Biochemist: The target is a PemK/MazF family toxin from a Chloroflexota type II toxin-antitoxin system: MVSLVARHSGAERLTMVGDIVILPFPYADSADAKPRPTVLLADVGNGRYADWIVCPVTTSKIPHLRAIPISPADLLAGSLDPDSKVRPDRLATLAESRFGNTVARLTDAKLAEILAAVRSQF

The starting design is a 76-residue minibinder: MSREEAQRKIDEVEDYLDRAAAAIPTDEREARRYLEKAARVMEENGLRFTDVDPNLSEEEADDYEAYIQELIREAQ

Where do they meet?

Structural biologist: Mainly along the target loop from S60 to L65, with its exposed I62, P63 and L65, and at a neighbouring patch containing Y27, R36, T58, R87 and R90. All three binder helices and the loop after helix 2 face this site. Every structure and outcome here is computed rather than measured.

Biochemist: Which direction does predicted binding move with E36->I/E59->G?

Structural biologist: Upward. Binder position 36, in helix 2, has no stable target contact either way. In helix 3, E59 gives up its hydrogen bond and packing with target S30, and glycine only grazes target Y27 and A28. Binder D63 gains packing against target R90. Neither mutation can take the credit alone, and both carry forward.

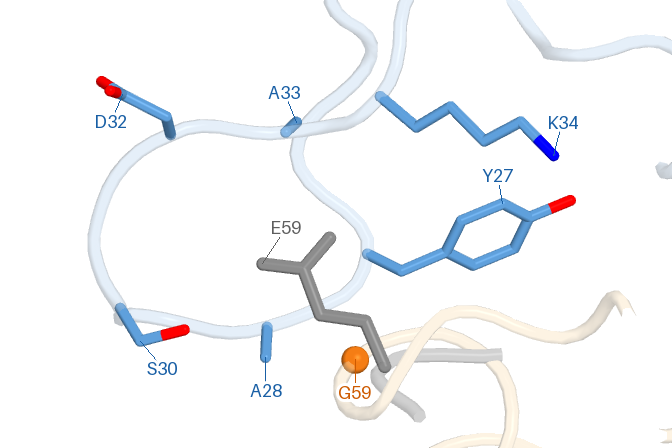
E59->G near target Y27, A28 and S30, with the old side chain gray, the new one orange and target residues blue. The close-ups each come from a single predicted structure, whose polar contacts are dashed; the text counts only contacts that most of the models share.

Biochemist: For the R33->E variant, is there any change in predicted binding?

Structural biologist: Essentially none, so it is not kept. This helix 2 position has no lasting target contact with either charge, which probably explains the tolerance.

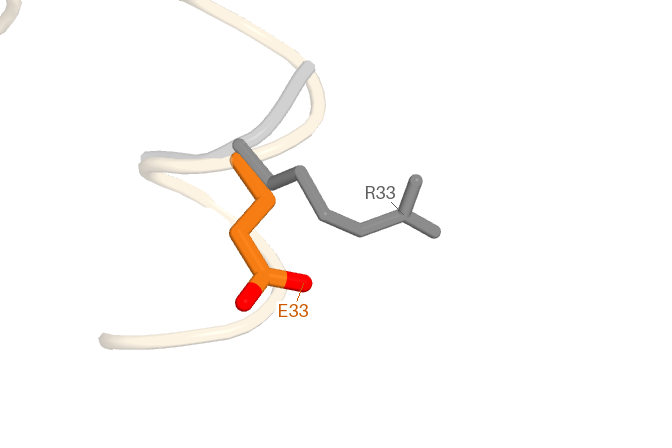
R33->E, with no target residue close enough to draw.

Biochemist: Does L35->A improve predicted binding?

Structural biologist: No, it makes it far worse. L35 in helix 2 rests against target P63 and L65, and alanine reaches neither. The binder's loop picks up contacts with target K34, but these apparently cannot replace the hydrophobic packing.

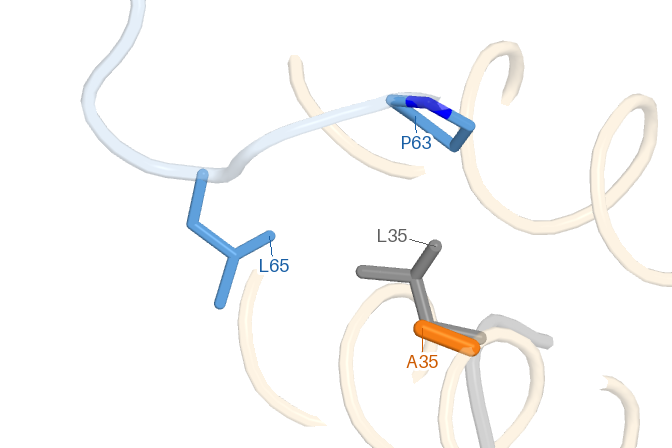
L35->A beside target P63 and L65.

Biochemist: Which direction does the computed affinity move with D63->E?

Structural biologist: Downward. Binder D63, in helix 3, packs against target Y27 and R90 and forms salt bridges with R87 and R90. Glutamate keeps all that, but its longer chain brings negative charge close to target D89. That repulsion may be the cost.

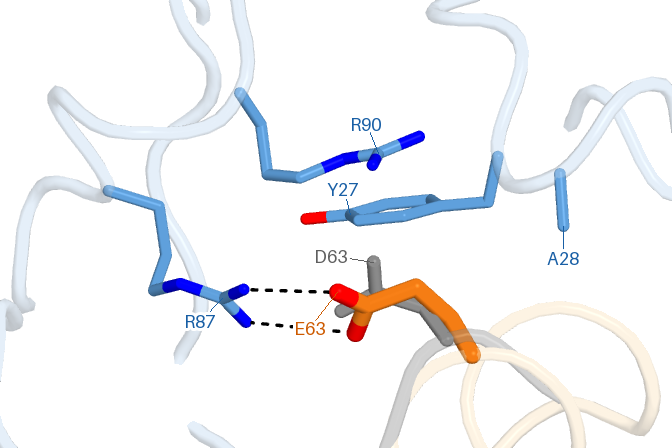
D63->E among target Y27, R87 and R90.

Biochemist: Suppose we introduce A31->M/R32->D. What happens to binding?

Structural biologist: It is predicted to fall sharply. In helix 2, methionine packs against target L65, which A31 only brushed. Aspartate removes R32's like-charge encounter with target R66, but also its packing on L65. Binder I24 and L35 lose L65 too, and D53 slips off target I62. Disturbed packing may be responsible, though the mutations cannot be separated.

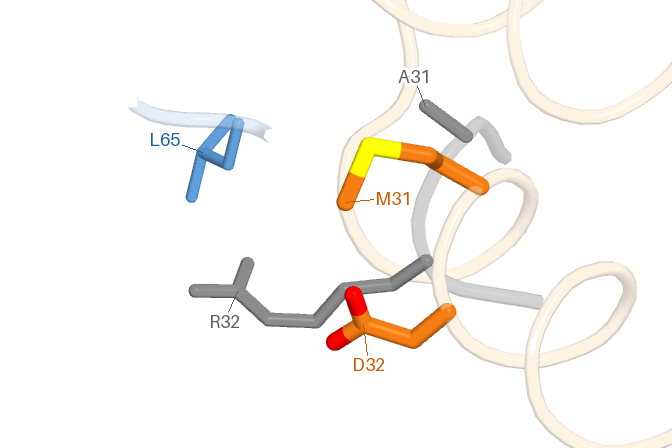
A31->M and R32->D beside target L65.

Biochemist: Does D53->N give better predicted affinity than the best design so far?

Structural biologist: No, poorer. D53, in the binder's loop, hydrogen-bonds to target S60 and the K61 backbone while packing against K61 and I62. Of these, asparagine keeps only the I62 contact. The shapes are similar, so the carboxylate, a stronger hydrogen-bond acceptor, seems to matter.

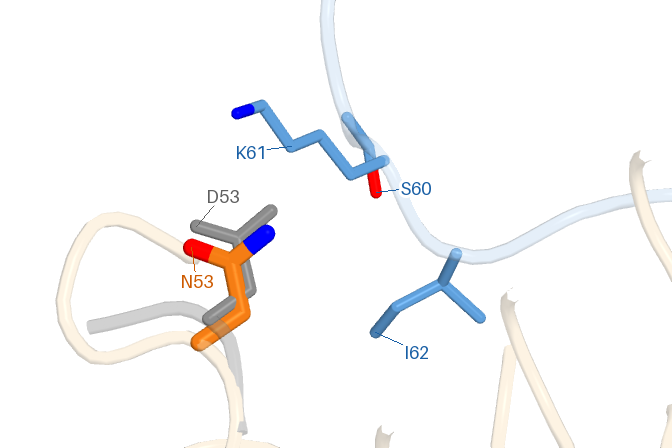
D53->N beside target S60, K61 and I62.

Biochemist: Which way does modelled binding move with M42->I?

Structural biologist: Nowhere; it stays about flat. Neither side chain at this helix 2 position holds a target contact. Binder L17 gains packing on target I62, without evident benefit, and methionine stays.

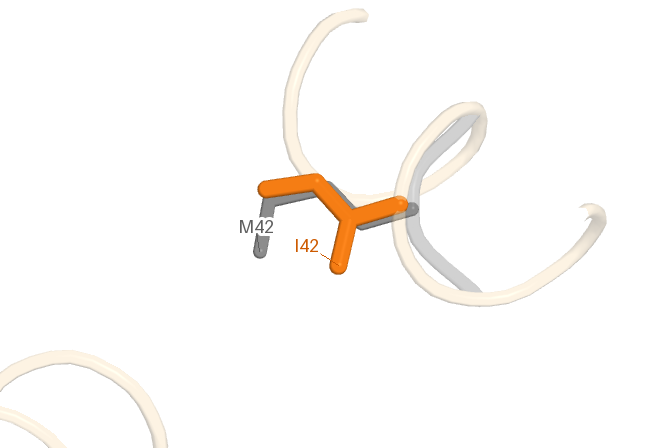
M42->I, with no target residue near enough to show.

Biochemist: For the E60->A variant, what is the direction of any change?

Structural biologist: Downward: predicted binding deteriorates. Binder E60, in helix 3, forms a salt bridge with target R36 and a hydrogen bond with T58. Alanine preserves only the packing against target Y27, suggesting that the polar tip does useful work.

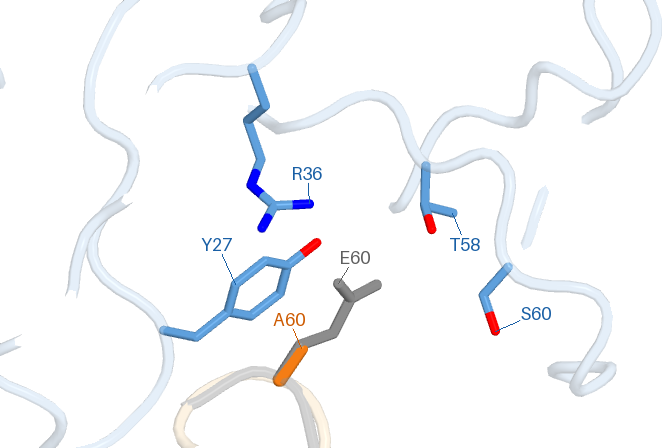
E60->A near target Y27, R36 and T58.

Biochemist: Does L17->F improve binding?

Structural biologist: Yes, it is predicted to. From helix 1, leucine contacts target P63, whereas phenylalanine spans I62 and P63. The broader ring plausibly covers more of this nonpolar surface. Binder E60 also gains packing on target R36, while D53 loses its bond to the target K61 backbone. F17 joins the best design so far.

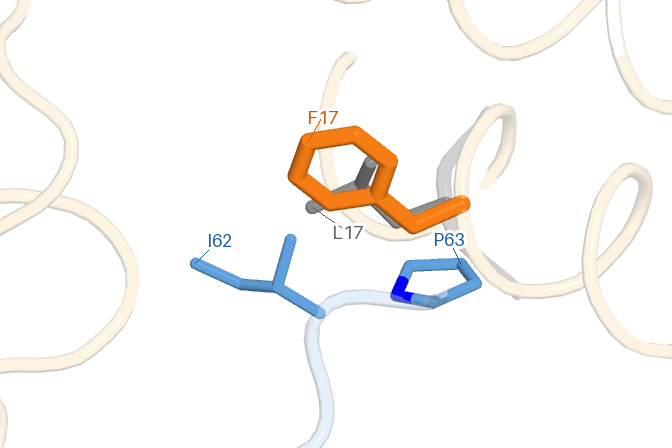
L17->F against target I62 and P63.

Biochemist: Where does the expected affinity go with Y67->E?

Structural biologist: It stays roughly put. Y67, in helix 3, packs against target H64 and hydrogen-bonds to the L65 backbone. Glutamate loses that bond but still packs against H64, hydrogen-bonds to it and forms salt bridges with target R87 and R90. It also approaches the negative target D89, so gains and losses may cancel. Tyrosine stays.

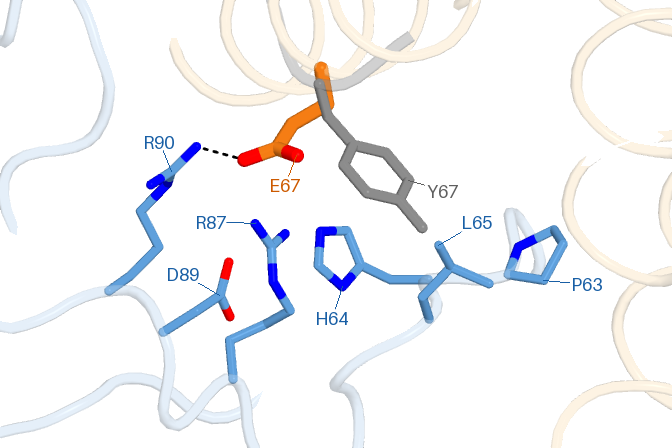
Y67->E near target H64, L65, R87, D89 and R90.

Biochemist: And if we introduce R32->W/D63->I?

Structural biologist: Predicted binding decreases greatly. Tryptophan hardly reaches target L65, where R32 packed. Isoleucine still lies against target Y27 and R90 but cannot form the salt bridges to R87 and R90. Several contacts with the target loop vanish too. Leaving those arginines without their partner is a likely cause, but either mutation could contribute.

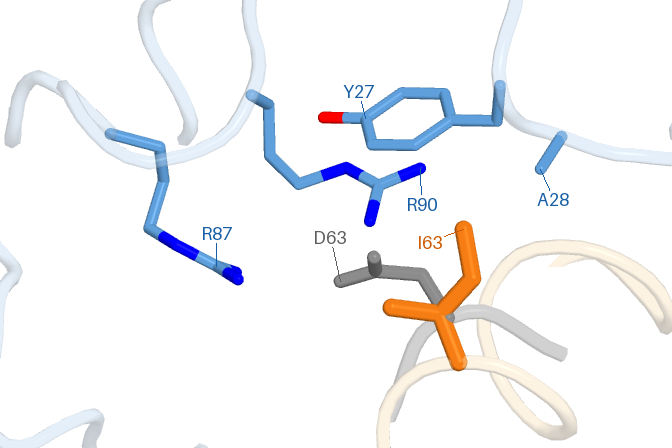
D63->I among target Y27, R87 and R90.

Biochemist: Does F49->Y/L56->T give better computed affinity than the best design so far?

Structural biologist: No, about equal. Both sit in the binder's loop. Tyrosine packs on target I62 as phenylalanine did. L56 only skims target S60 and I62, whereas threonine hydrogen-bonds to S60 and packs against I62. Binder D53 regains target K61, but E28 loses its packing on target L65. The pair is not kept.

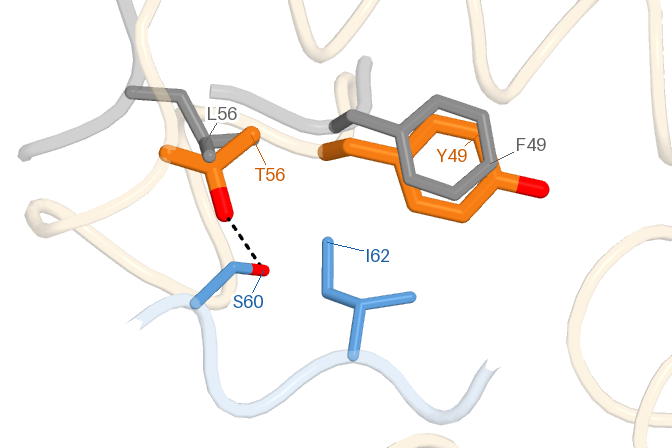
L56->T and F49->Y beside target S60 and I62.

Biochemist: Which direction does binding move with D53->V?

Structural biologist: Downward, the predictions say. Valine keeps the packing on target I62 but cannot hydrogen-bond to S60, and binder L35 and Y64 each lose a contact with the target loop. As with asparagine, touching I62 seems insufficient without the aspartate's hydrogen bonding.

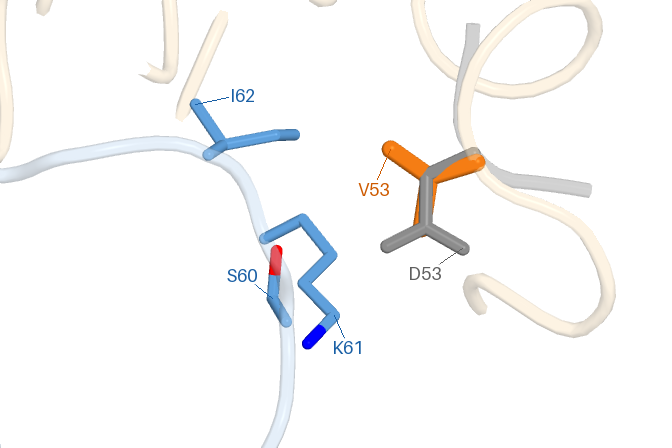
D53->V near target S60, K61 and I62.

Biochemist: For the F49->I/L71->A variant, does predicted binding shift?

Structural biologist: Not appreciably. Isoleucine takes over the packing on target I62, and alanine in helix 3 gives up L71's glancing contact with target L65. Neither original side chain looks essential, although opposing effects could be hidden. The best design so far is unchanged.

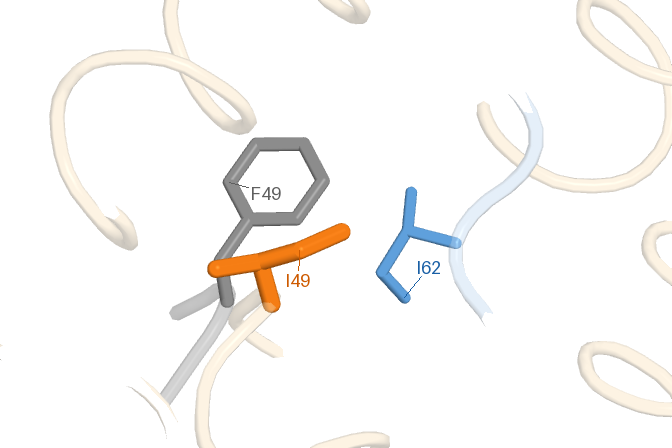
F49->I beside target I62.

Biochemist: Does E28->A/Y67->L improve modelled binding?

Structural biologist: No, it makes it much worse. E28, in helix 2, loses its salt bridge with target R66 and its packing on L65. Leucine at binder position 67 still contacts target H64 but loses the bond to the L65 backbone, without the polar replacements glutamate offered. Either loss, or both, may account for the drop.

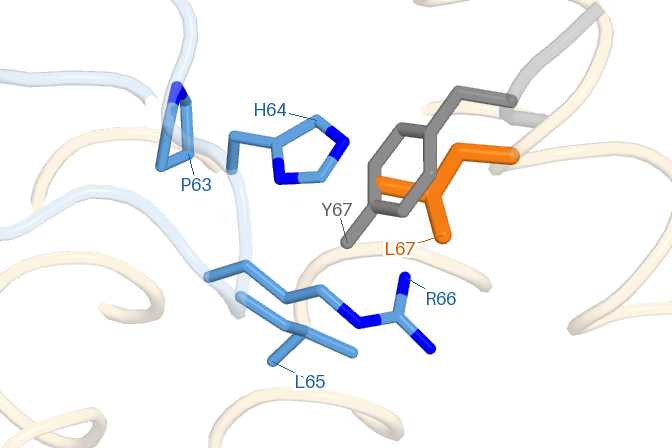
Y67->L near target H64, L65 and R66.

Biochemist: Which direction does the predicted affinity move with D63->Y?

Structural biologist: Steeply downward. Tyrosine packs against target Y27, H64, R87 and R90 and hydrogen-bonds to H64 and R87, but the salt bridges disappear. Binder D53 and Y64 also lose contacts with target I62. Taken with the other replacements, this suggests the position needs a side chain both short and negative.

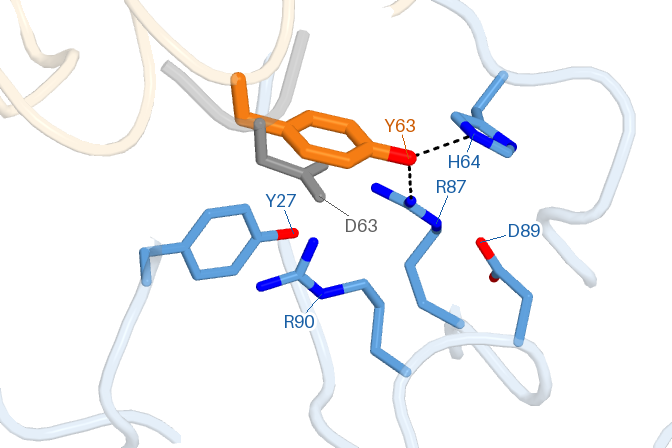
D63->Y among target Y27, H64, R87 and R90.

Biochemist: Suppose we introduce Y64->N. What happens?

Structural biologist: Expected binding decreases a great deal. Binder Y64, in helix 3, lies across target S60, I62 and H64 and hydrogen-bonds to the I62 backbone. Asparagine retains only packing on I62. Binder D53 also loses target S60 and I62, and A21 loses P63, so the ring may help seat the whole target loop.

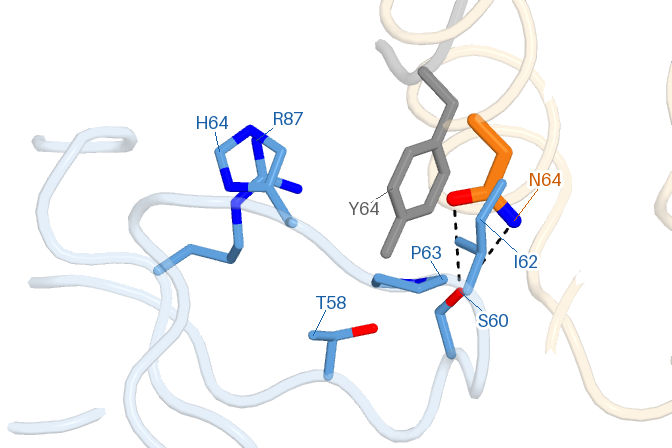
Y64->N beside target S60, I62 and H64.

Biochemist: Does L56->S give better predicted affinity than the best design so far?

Structural biologist: No, poorer. Leucine's contact with target S60 and I62 is faint, and serine has no stable contact at all. Threonine, tolerated alongside F49->Y, did reach both, so some contact or bulk here may help.

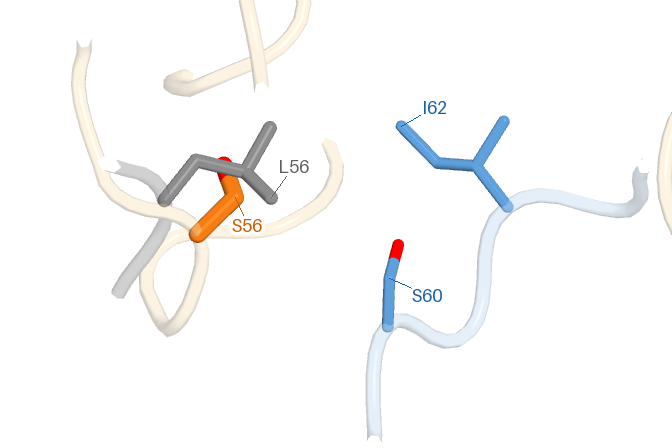
L56->S near target S60 and I62.

Biochemist: Which way does computed binding move with F49->A?

Structural biologist: Upward, and the mutation is kept. Alanine only grazes target I62, where phenylalanine packed. Binder D53 recovers its bond to the target K61 backbone, and Y64 trades its bond to the target I62 backbone for one to R87, while E28 and E60 lose some packing. A smaller residue may let its neighbours settle, but the contacts do not clearly explain the gain.

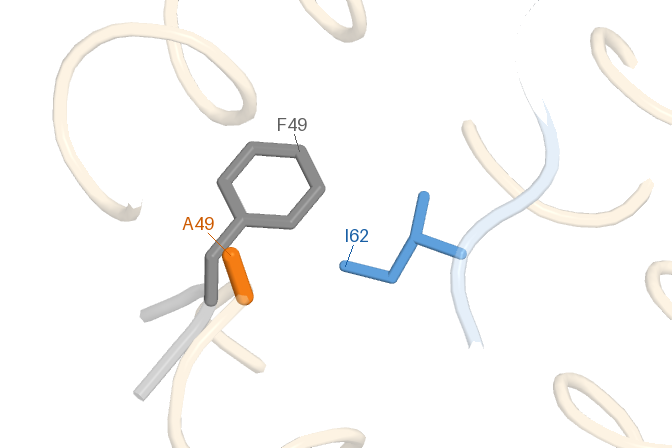
F49->A beside target I62.

Biochemist: Which design is best overall?

Structural biologist: That one, carrying L17->F/E36->I/F49->A/E59->G. It is predicted to bind far better than the start, with a confidently modelled interface: MSREEAQRKIDEVEDYFDRAAAAIPTDEREARRYLIKAARVMEENGLRATDVDPNLSEGEADDYEAYIQELIREAQ

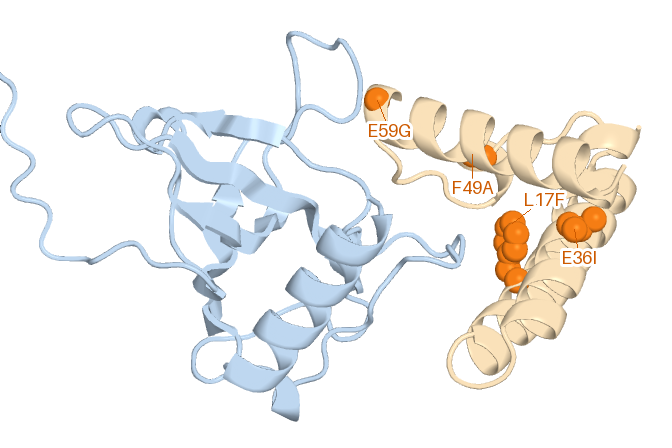
The final complex, with the target pale blue, the binder pale orange and side chains that differ from the start as orange spheres.

Biochemist: What does this target want from a binder?

Structural biologist: The predictions favor hydrophobic cover for target I62, P63 and L65, from an aromatic ring at binder position 17 and leucine at 35, supported by A21, I24 and R32. They favor tyrosine at binder position 64, lying across the target loop. They also favor precisely placed acids: binder D53 for target S60 and K61, E60 for R36 and T58, and D63 for R87 and R90. Binder position 67 accepts tyrosine or glutamate, each able to hydrogen-bond, and 49 does best with alanine.

Avoid shrinking binder L35 or Y64, putting serine at 56, neutralizing those acids, or lengthening D63 toward target D89. Treat E28 and R32 cautiously, since the paired mutations involving them all fare badly. Extra contacts alone are a poor guide, because the predictions favor the right charge at the right reach.